Fitting a minibinder to holo-[acyl-carrier-protein] synthase

A cysteine sits on a β-strand of holo-[acyl-carrier-protein] synthase, with a tyrosine, threonines and aliphatic side chains nearby. This sheet surface was the site for a 65-residue helical minibinder. The structures here were computed, and every binding outcome was inferred from them rather than measured.

Target sequence: MAIIGLGTDIVEIARIEGVVERSGERLAKRILSELEWEQYQQHEKPVRFLAKRFAVKEAAAKALGTGIRNGLAFNQFEVVNDALGKPILRLYGAAAALAQQLGATSLHVTLADERRYACATVILER

Starting binder: ESLLEKLLKMIVKKAGKNKKKVEKFVERYLKKNPSVSSAAEAAVIVRKIILEIAKEDPELFKFFR

The two are predicted to dock like this:
């Protein structure tokens, strides 16, 4: 087992709330997959949902070594939950190709929010 | 070197000029969690450390952005 990438991100929830207030649905549509968009629209706390997805996707892109740039985009990452409710990060497109090129065999994601912040850490293993 | 120690060194390296401050938080958690057997456990601890840093020293918060 070898760690080949580590990414972490933390975002102030009020910052996300401010962007949503100014731009409506544009931020969410840029960040979320279609599946996540459906969940967002029905979520009790949509700003917190969005903040957590933002933090996860930023952390994942950092773990891949680049951040959201150089062909990586938010829509190449999707969070789903397994049967026990554990978050699983799925990669698509350029993000999936990069993980494969790096030799990643496992990806571990953790996320949380509290009063002020949403935060996430992603680890890639080979 | 333990998995947690390796990951925490990576965080300290990312801190740049703030290495000393971040090392302080890292050392505190290493004493509390000397043994971690999986990457999933280590990821949780790393996340908690980052959150603690943001809450106790907001100026360090910016290096994660």
């Amino acid at each position: 087992m070898a760690i080949i990438g580590l990414g972490t991100d933390i975002v102030e929830i009020a910052r996300i709330e401010g962007v949503v207030e100014r731009s409506g649905e544009r931020l969410a549509k840029r960040i979320l997959s279609e599946l996540e968009w459906e969940q967002y629209q029905q979520h009790e706390k949509p700003v917190r949902f969005l903040a957590k997805r933002f933090a996860v996707k930023e952390a994942a892109a950092k773990a891949l070594g680049t951040g959201i740039r150089n062909g990586l985009a938010f829509n190449q990452f999707e969070v789903v939950n397994d049967a026990l409710g554990k978050p699983i990060l799925r990669l698509y497109g350029a993000a999936a190709a990069l993980a494969q090129q790096l030799g990643a065999t496992s990806l571990h994601v953790t996320l949380a929010d509290e009063r002020r912040y949403a935060c996430a850490t992603v680890i890639l293993e080979r | 070197e333990s998995l947690l120690e390796k990951l925490l060194k990576m965080i300290v390296k990312k801190a740049g000029k703030n290495k000393k401050k971040v090392e302080k938080f890292v050392e505190r958690y290493l004493k509390k969690n000397p043994s971690v057997s999986s990457a999933a456990e280590a990821a949780v601890i790393v996340r908690k450390i980052i959150l603690e840093i943001a809450k106790e020293d907001p100026e360090l918060f910016k290096f994660f952005r």

The starting design, the first baseline, laid helices 1 and 3 against the sheet, with further contacts from helix 4 and the tail.

The first variant put asparagine in place of Arg47, in helix 3, for a predicted gain. Arginine had stretched across the sheet and hydrogen-bonded to the target's Thr110. Asparagine instead bonded to the backbone of Cys119, Ala120 and Thr121, and to the Thr121 side chain. A short amide both donates and accepts hydrogen bonds, which probably suited this strand. This became the baseline.

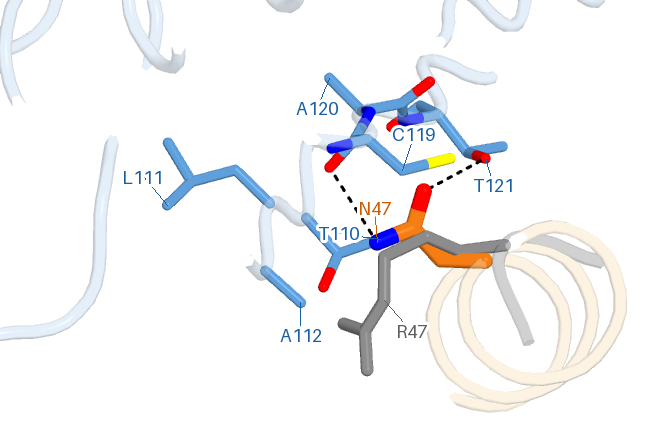
Asparagine (orange) in place of Arg47 (gray), with target residues in blue, including Thr110, Cys119, Ala120 and Thr121. In every panel, a dashed line is a polar contact in that particular model; the discussion ignores those that don't recur across predictions.

Asparagine in place of Ala40 and leucine in place of Ala54, both in helix 3, brought a large predicted loss. Ala40 had rested on the target's His108, which asparagine only grazed. Leucine kept alanine's contact with the target's Tyr117 and added Ile10, while the binder's Asn47 lost its bond to Ala120. The larger side chains may have disturbed the helix's seating, but neither could be blamed alone.

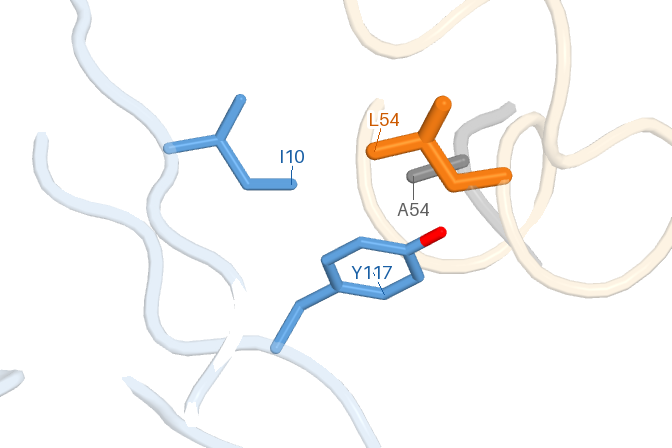
Leucine in place of Ala54, with the target's Ile10 and Tyr117.

Glycine in place of Ala40 left predicted affinity about level. Contact with the target's His108 faded, suggesting that alanine's methyl group contributed little. The baseline stood.

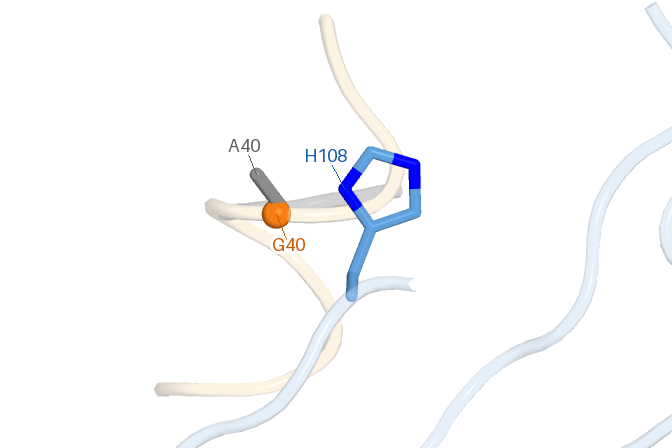
Glycine in place of Ala40, with the target's His108.

Isoleucine in place of Val46, in helix 3, was expected to enhance affinity. Both residues lay against the target's Thr121, so no new partner explained the result, though the extra carbon may have filled the space more snugly. The swap was kept.

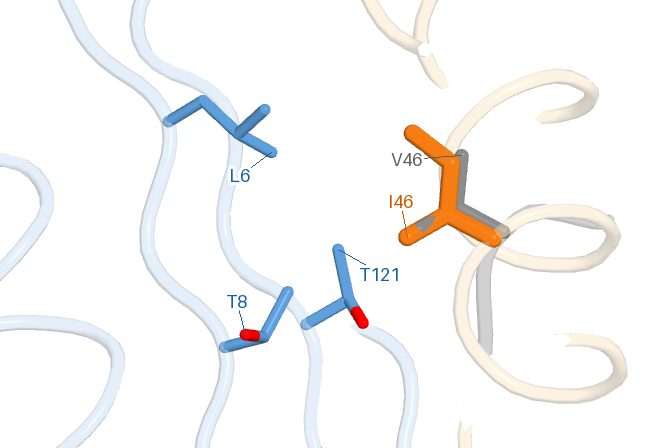
Isoleucine in place of Val46, with the target's Leu6, Thr8 and Thr121.

Next came glycine in place of Ser35, in the loop before helix 3, and serine in place of Ala40, together a predicted gain. Position 35 had no lasting target contact either way. Serine's hydroxyl turned a faint touch on the target's His108 into a hydrogen bond, although Asn47 lost its bond to Ala120. Either swap could have been responsible, and both joined the baseline.

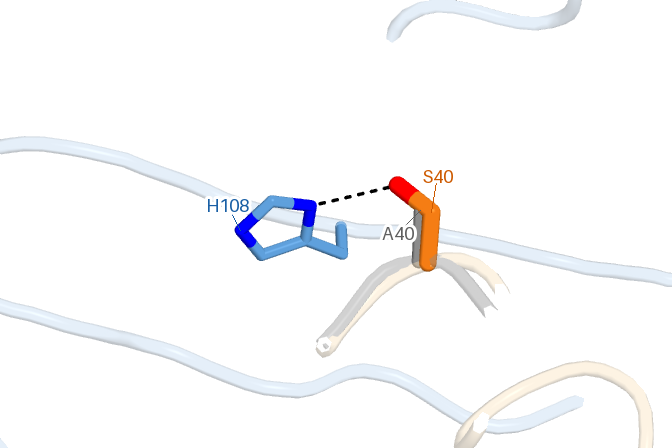
Serine in place of Ala40, with the target's His108.

With leucine in place of Ile11, in helix 1, expected affinity hardly moved. Isoleucine had leaned on the target's Leu6, whereas leucine only brushed Leu6 and Thr8. The binder's Lys14 reached Leu6, perhaps compensating. Ile11 stayed.

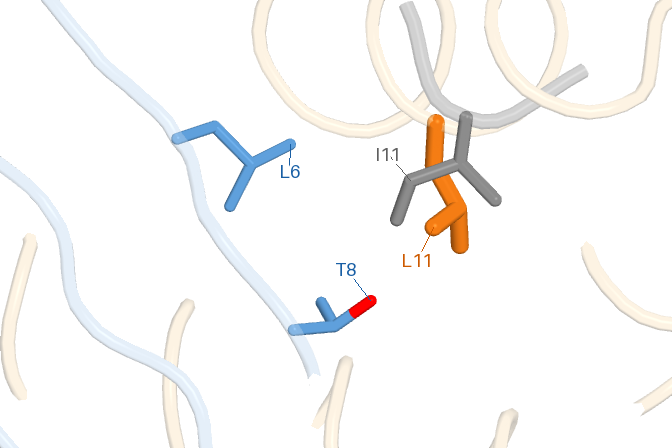
Leucine in place of Ile11, with the target's Leu6 and Thr8.

Alanine in place of Phe61, in helix 4, produced a predicted gain. The ring had covered the target's Ile10 and Tyr117, and alanine scarcely reached Ile10. However, the binder's Phe64 gained a backbone hydrogen bond to Thr8 and Asn47 recovered its bond to Ala120, while Ser40 lost its bond to His108. Removing bulk may have let the binder settle better. The swap was carried forward.

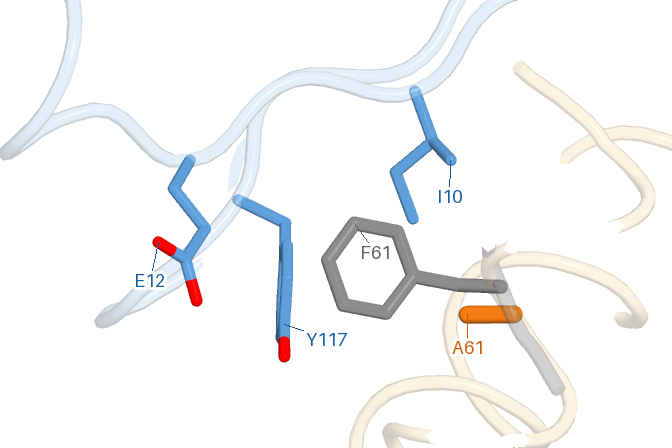
Alanine in place of Phe61, with the target's Ile10, Glu12 and Tyr117.

Alanine in place of Lys13, in helix 1, and glutamine in place of the terminal Arg65 made no clear predicted difference. Position 13 stayed out of the interface. Arginine's backbone had bonded to the target's Lys62, whereas glutamine lay against Ile10, and Phe64 moved its backbone bond from Thr8 to Ile10. This looked like an even trade, and neither swap was kept.

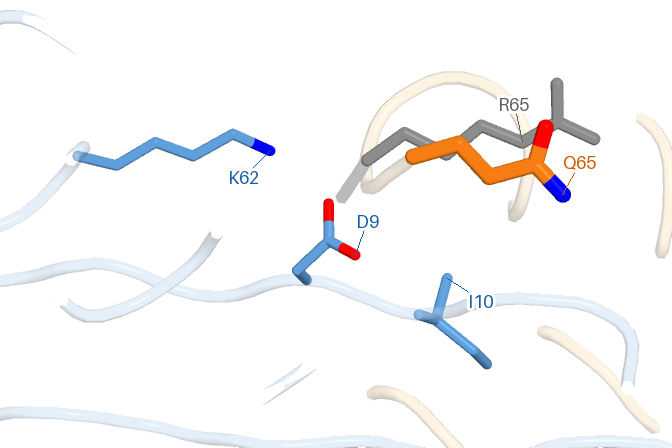
Glutamine in place of Arg65, with the target's Asp9, Ile10 and Lys62.

Valine in place of Ile46, reversing the earlier swap, was expected to reduce affinity. Valine still met the target's Thr121, but the binder's Ala39 lost touch with Ile123, and Ala43 with Thr110 and Thr121. Isoleucine apparently helped seat this stretch of helix, and it remained.

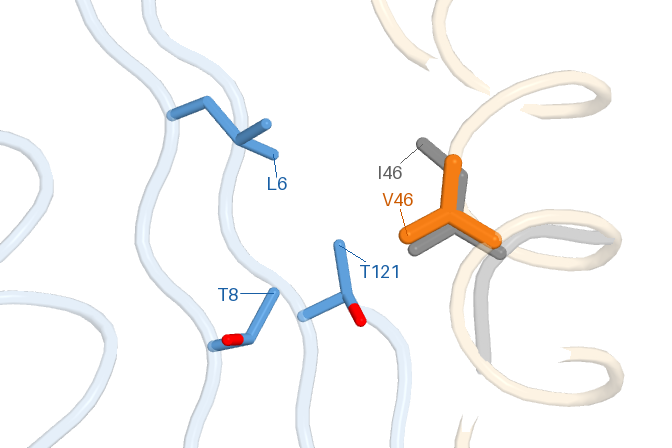
Valine in place of Ile46, with the target's Leu6, Thr8 and Thr121.

Glutamine in place of Arg65, this time alone, was neutral for predicted affinity. The tail again exchanged its bond to the target's Lys62 for contact with Ile10, suggesting that arginine's charge was dispensable. The baseline was unchanged.

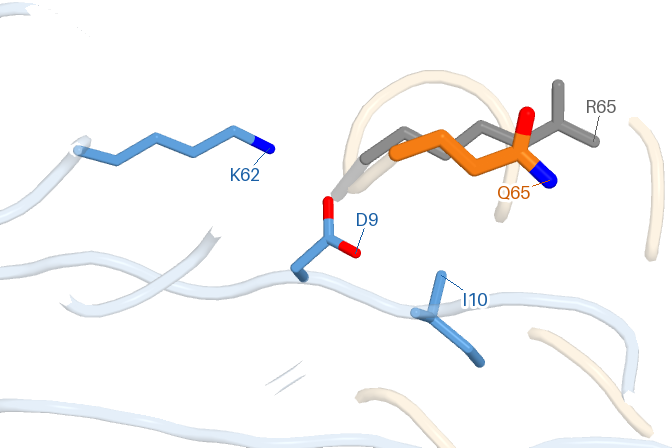
Glutamine in place of Arg65 as a single swap, with the target's Asp9, Ile10 and Lys62.

Aspartate in place of Ser38, just before helix 3, gave neither a predicted gain nor a loss. Neither residue held a target contact, so the new charge had no evident partner. Ser38 stayed.

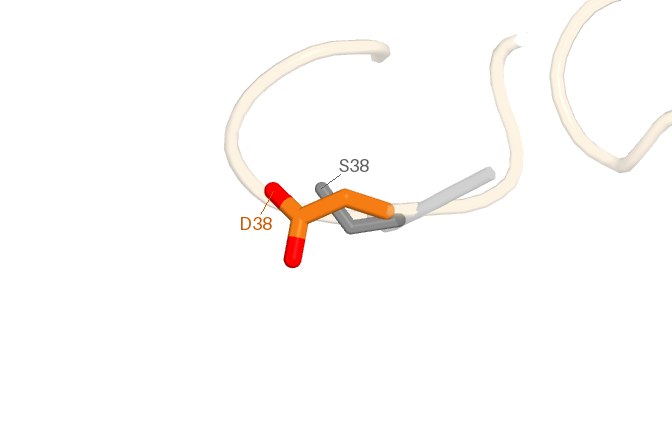
Aspartate in place of Ser38, with no target residue close enough to draw.

Phenylalanine in place of Leu7, in helix 1, was expected to reduce affinity sharply. Leucine had nestled among the target's Ile3, Leu6 and Ile123. The ring kept only Leu6, which the binder's Ile11 no longer touched. A flat, rigid ring probably fitted this aliphatic patch poorly, and leucine was retained.

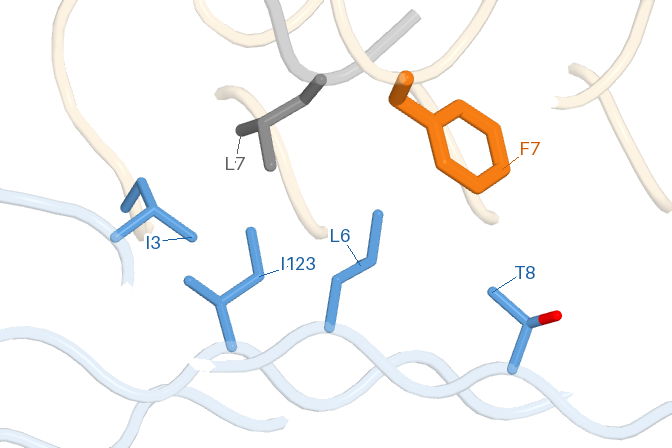
Phenylalanine in place of Leu7, with the target's Ile3, Leu6, Thr8 and Ile123.

Phenylalanine in place of Leu3, in helix 1, combined with aspartate in place of Phe64, in helix 4, led to a predicted loss. The new ring kept leucine's contact with the target's Ile3 and added Glu125. Aspartate made no lasting contact, and the binder's backbone bonds to Thr8 and Lys62 disappeared. A loosened tail was a plausible cause, though the swaps were not separated. Both were dropped.

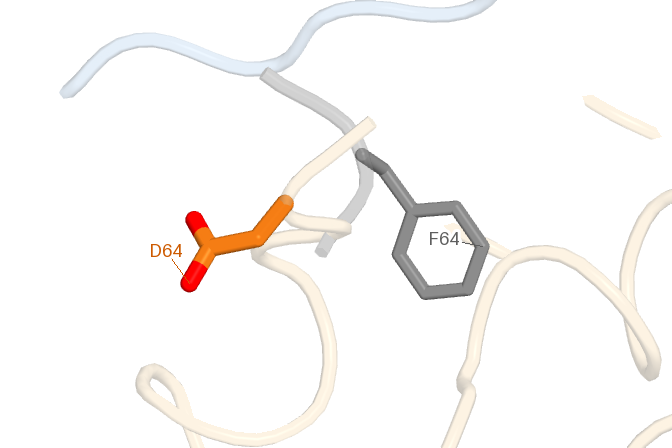
Aspartate in place of Phe64, with the old binder laid onto the new pose and no target residue close enough to draw.

Glutamine in place of Glu52, in helix 3, had little effect on expected affinity. Neither side chain engaged the target, which probably explained why removing the charge mattered so little. Glu52 remained.

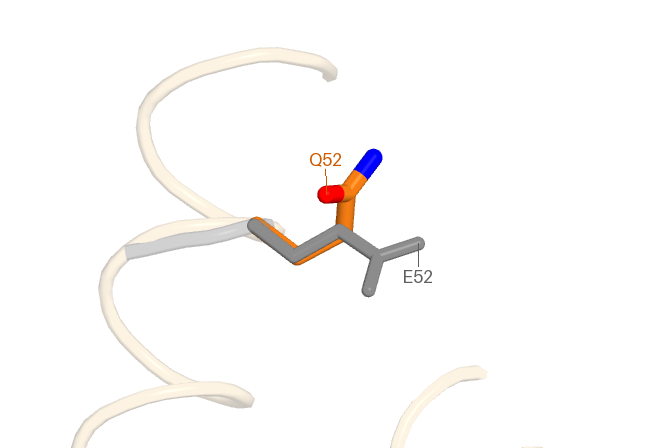
Glutamine in place of Glu52, with no target residue close enough to draw.

A variant with isoleucine in place of Ala54 and methionine in place of Arg65 came out as a predicted loss. Both new side chains reached the target's Ile10, and the existing contacts with Tyr117 and Lys62 survived. Yet the binder's Ile50 lost Ile10, and Ala43 lost Thr121. Crowding at position 54 would fit the earlier leucine variant too, but neither isolated it. The baseline held.

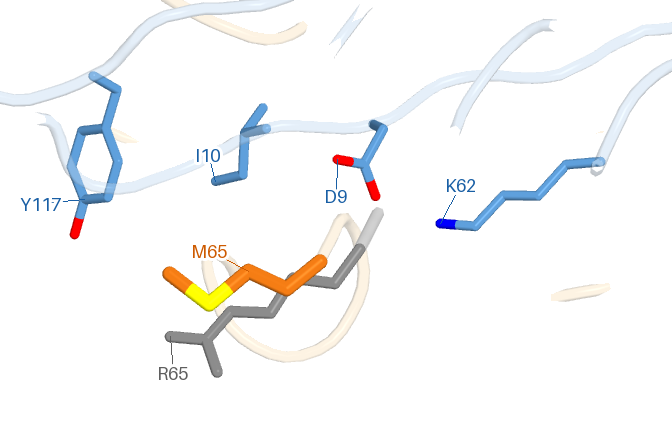
Methionine in place of Arg65, with the target's Asp9, Ile10, Lys62 and Tyr117.

Isoleucine in place of the binder's Met10, in helix 1, left the affinity prediction much the same. Each touched the target's Leu6, which seemed to accept either hydrophobic shape. Methionine stayed.

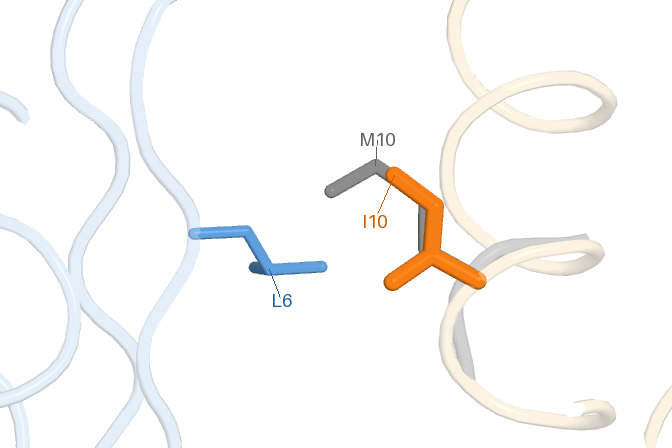
Isoleucine in place of the binder's Met10, with the target's Leu6.

Histidine in place of Asn47 was expected to reduce affinity. It kept the hydrogen bonds to the target's Thr121 and reached Leu111, but lost the backbone bonds to Cys119 and Ala120. The binder's Ala39 and Ala43 also parted from Ile123. Like arginine, histidine seemed unable to match the small amide's fit, so asparagine was kept.

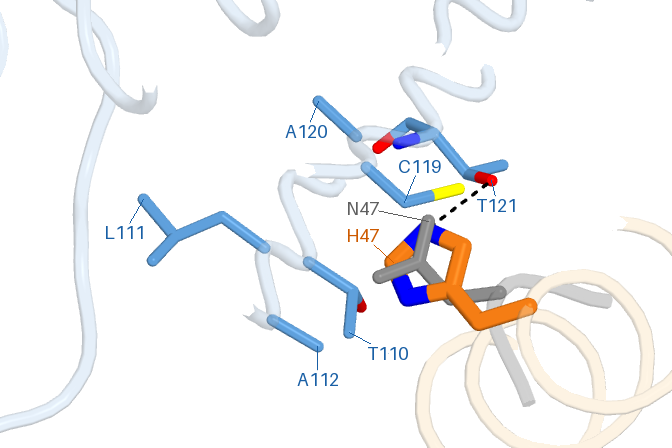
Histidine in place of Asn47, with the target's Thr110, Leu111, Cys119, Ala120 and Thr121.

The best design overall carried Gly35, Ser40, Ile46, Asn47 and Ala61. It represented a large predicted gain over the start, with a confidently modelled interface.

Final binder: ESLLEKLLKMIVKKAGKNKKKVEKFVERYLKKNPGVSSASEAAVIINKIILEIAKEDPELAKFFR

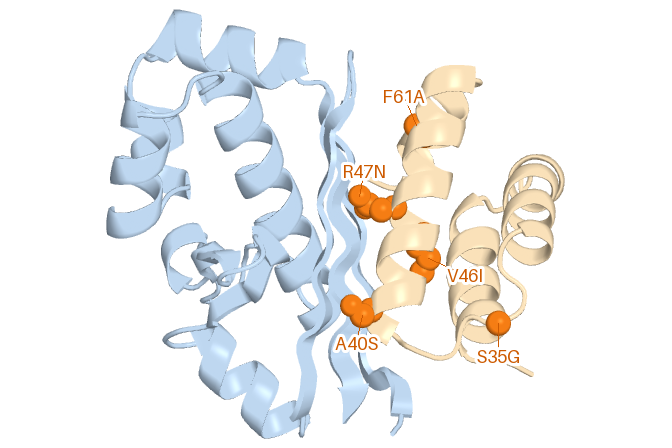
The final complex, with the target pale blue, the binder pale orange and side chains that differ from the start as orange spheres.

For this target, the predictions favor an interface centered on helix 3, with asparagine at binder position 47 bonding to the strand from Cys119 to Thr121 and isoleucine at 46 against Thr121. Around them, the best model had alanines at 39 and 43 close to the sheet, and hydrophobic Ile50 and Leu51 over Cys119. Helix 1 needs aliphatic side chains facing the target's Ile3, Leu6 and Ile123, above all leucine at 7, with some latitude at 10 and 11.

The predictions also favor alanine over phenylalanine at 61 and, less certainly, small residues at 40 and 54 and a tail whose backbone can bond to the target. They argue against phenylalanine at 7, valine at 46, and arginine or histidine at 47. Aspartate at 64 and phenylalanine at 3 remain suspect only as a pair, while charge changes away from the interface offered no predicted benefit.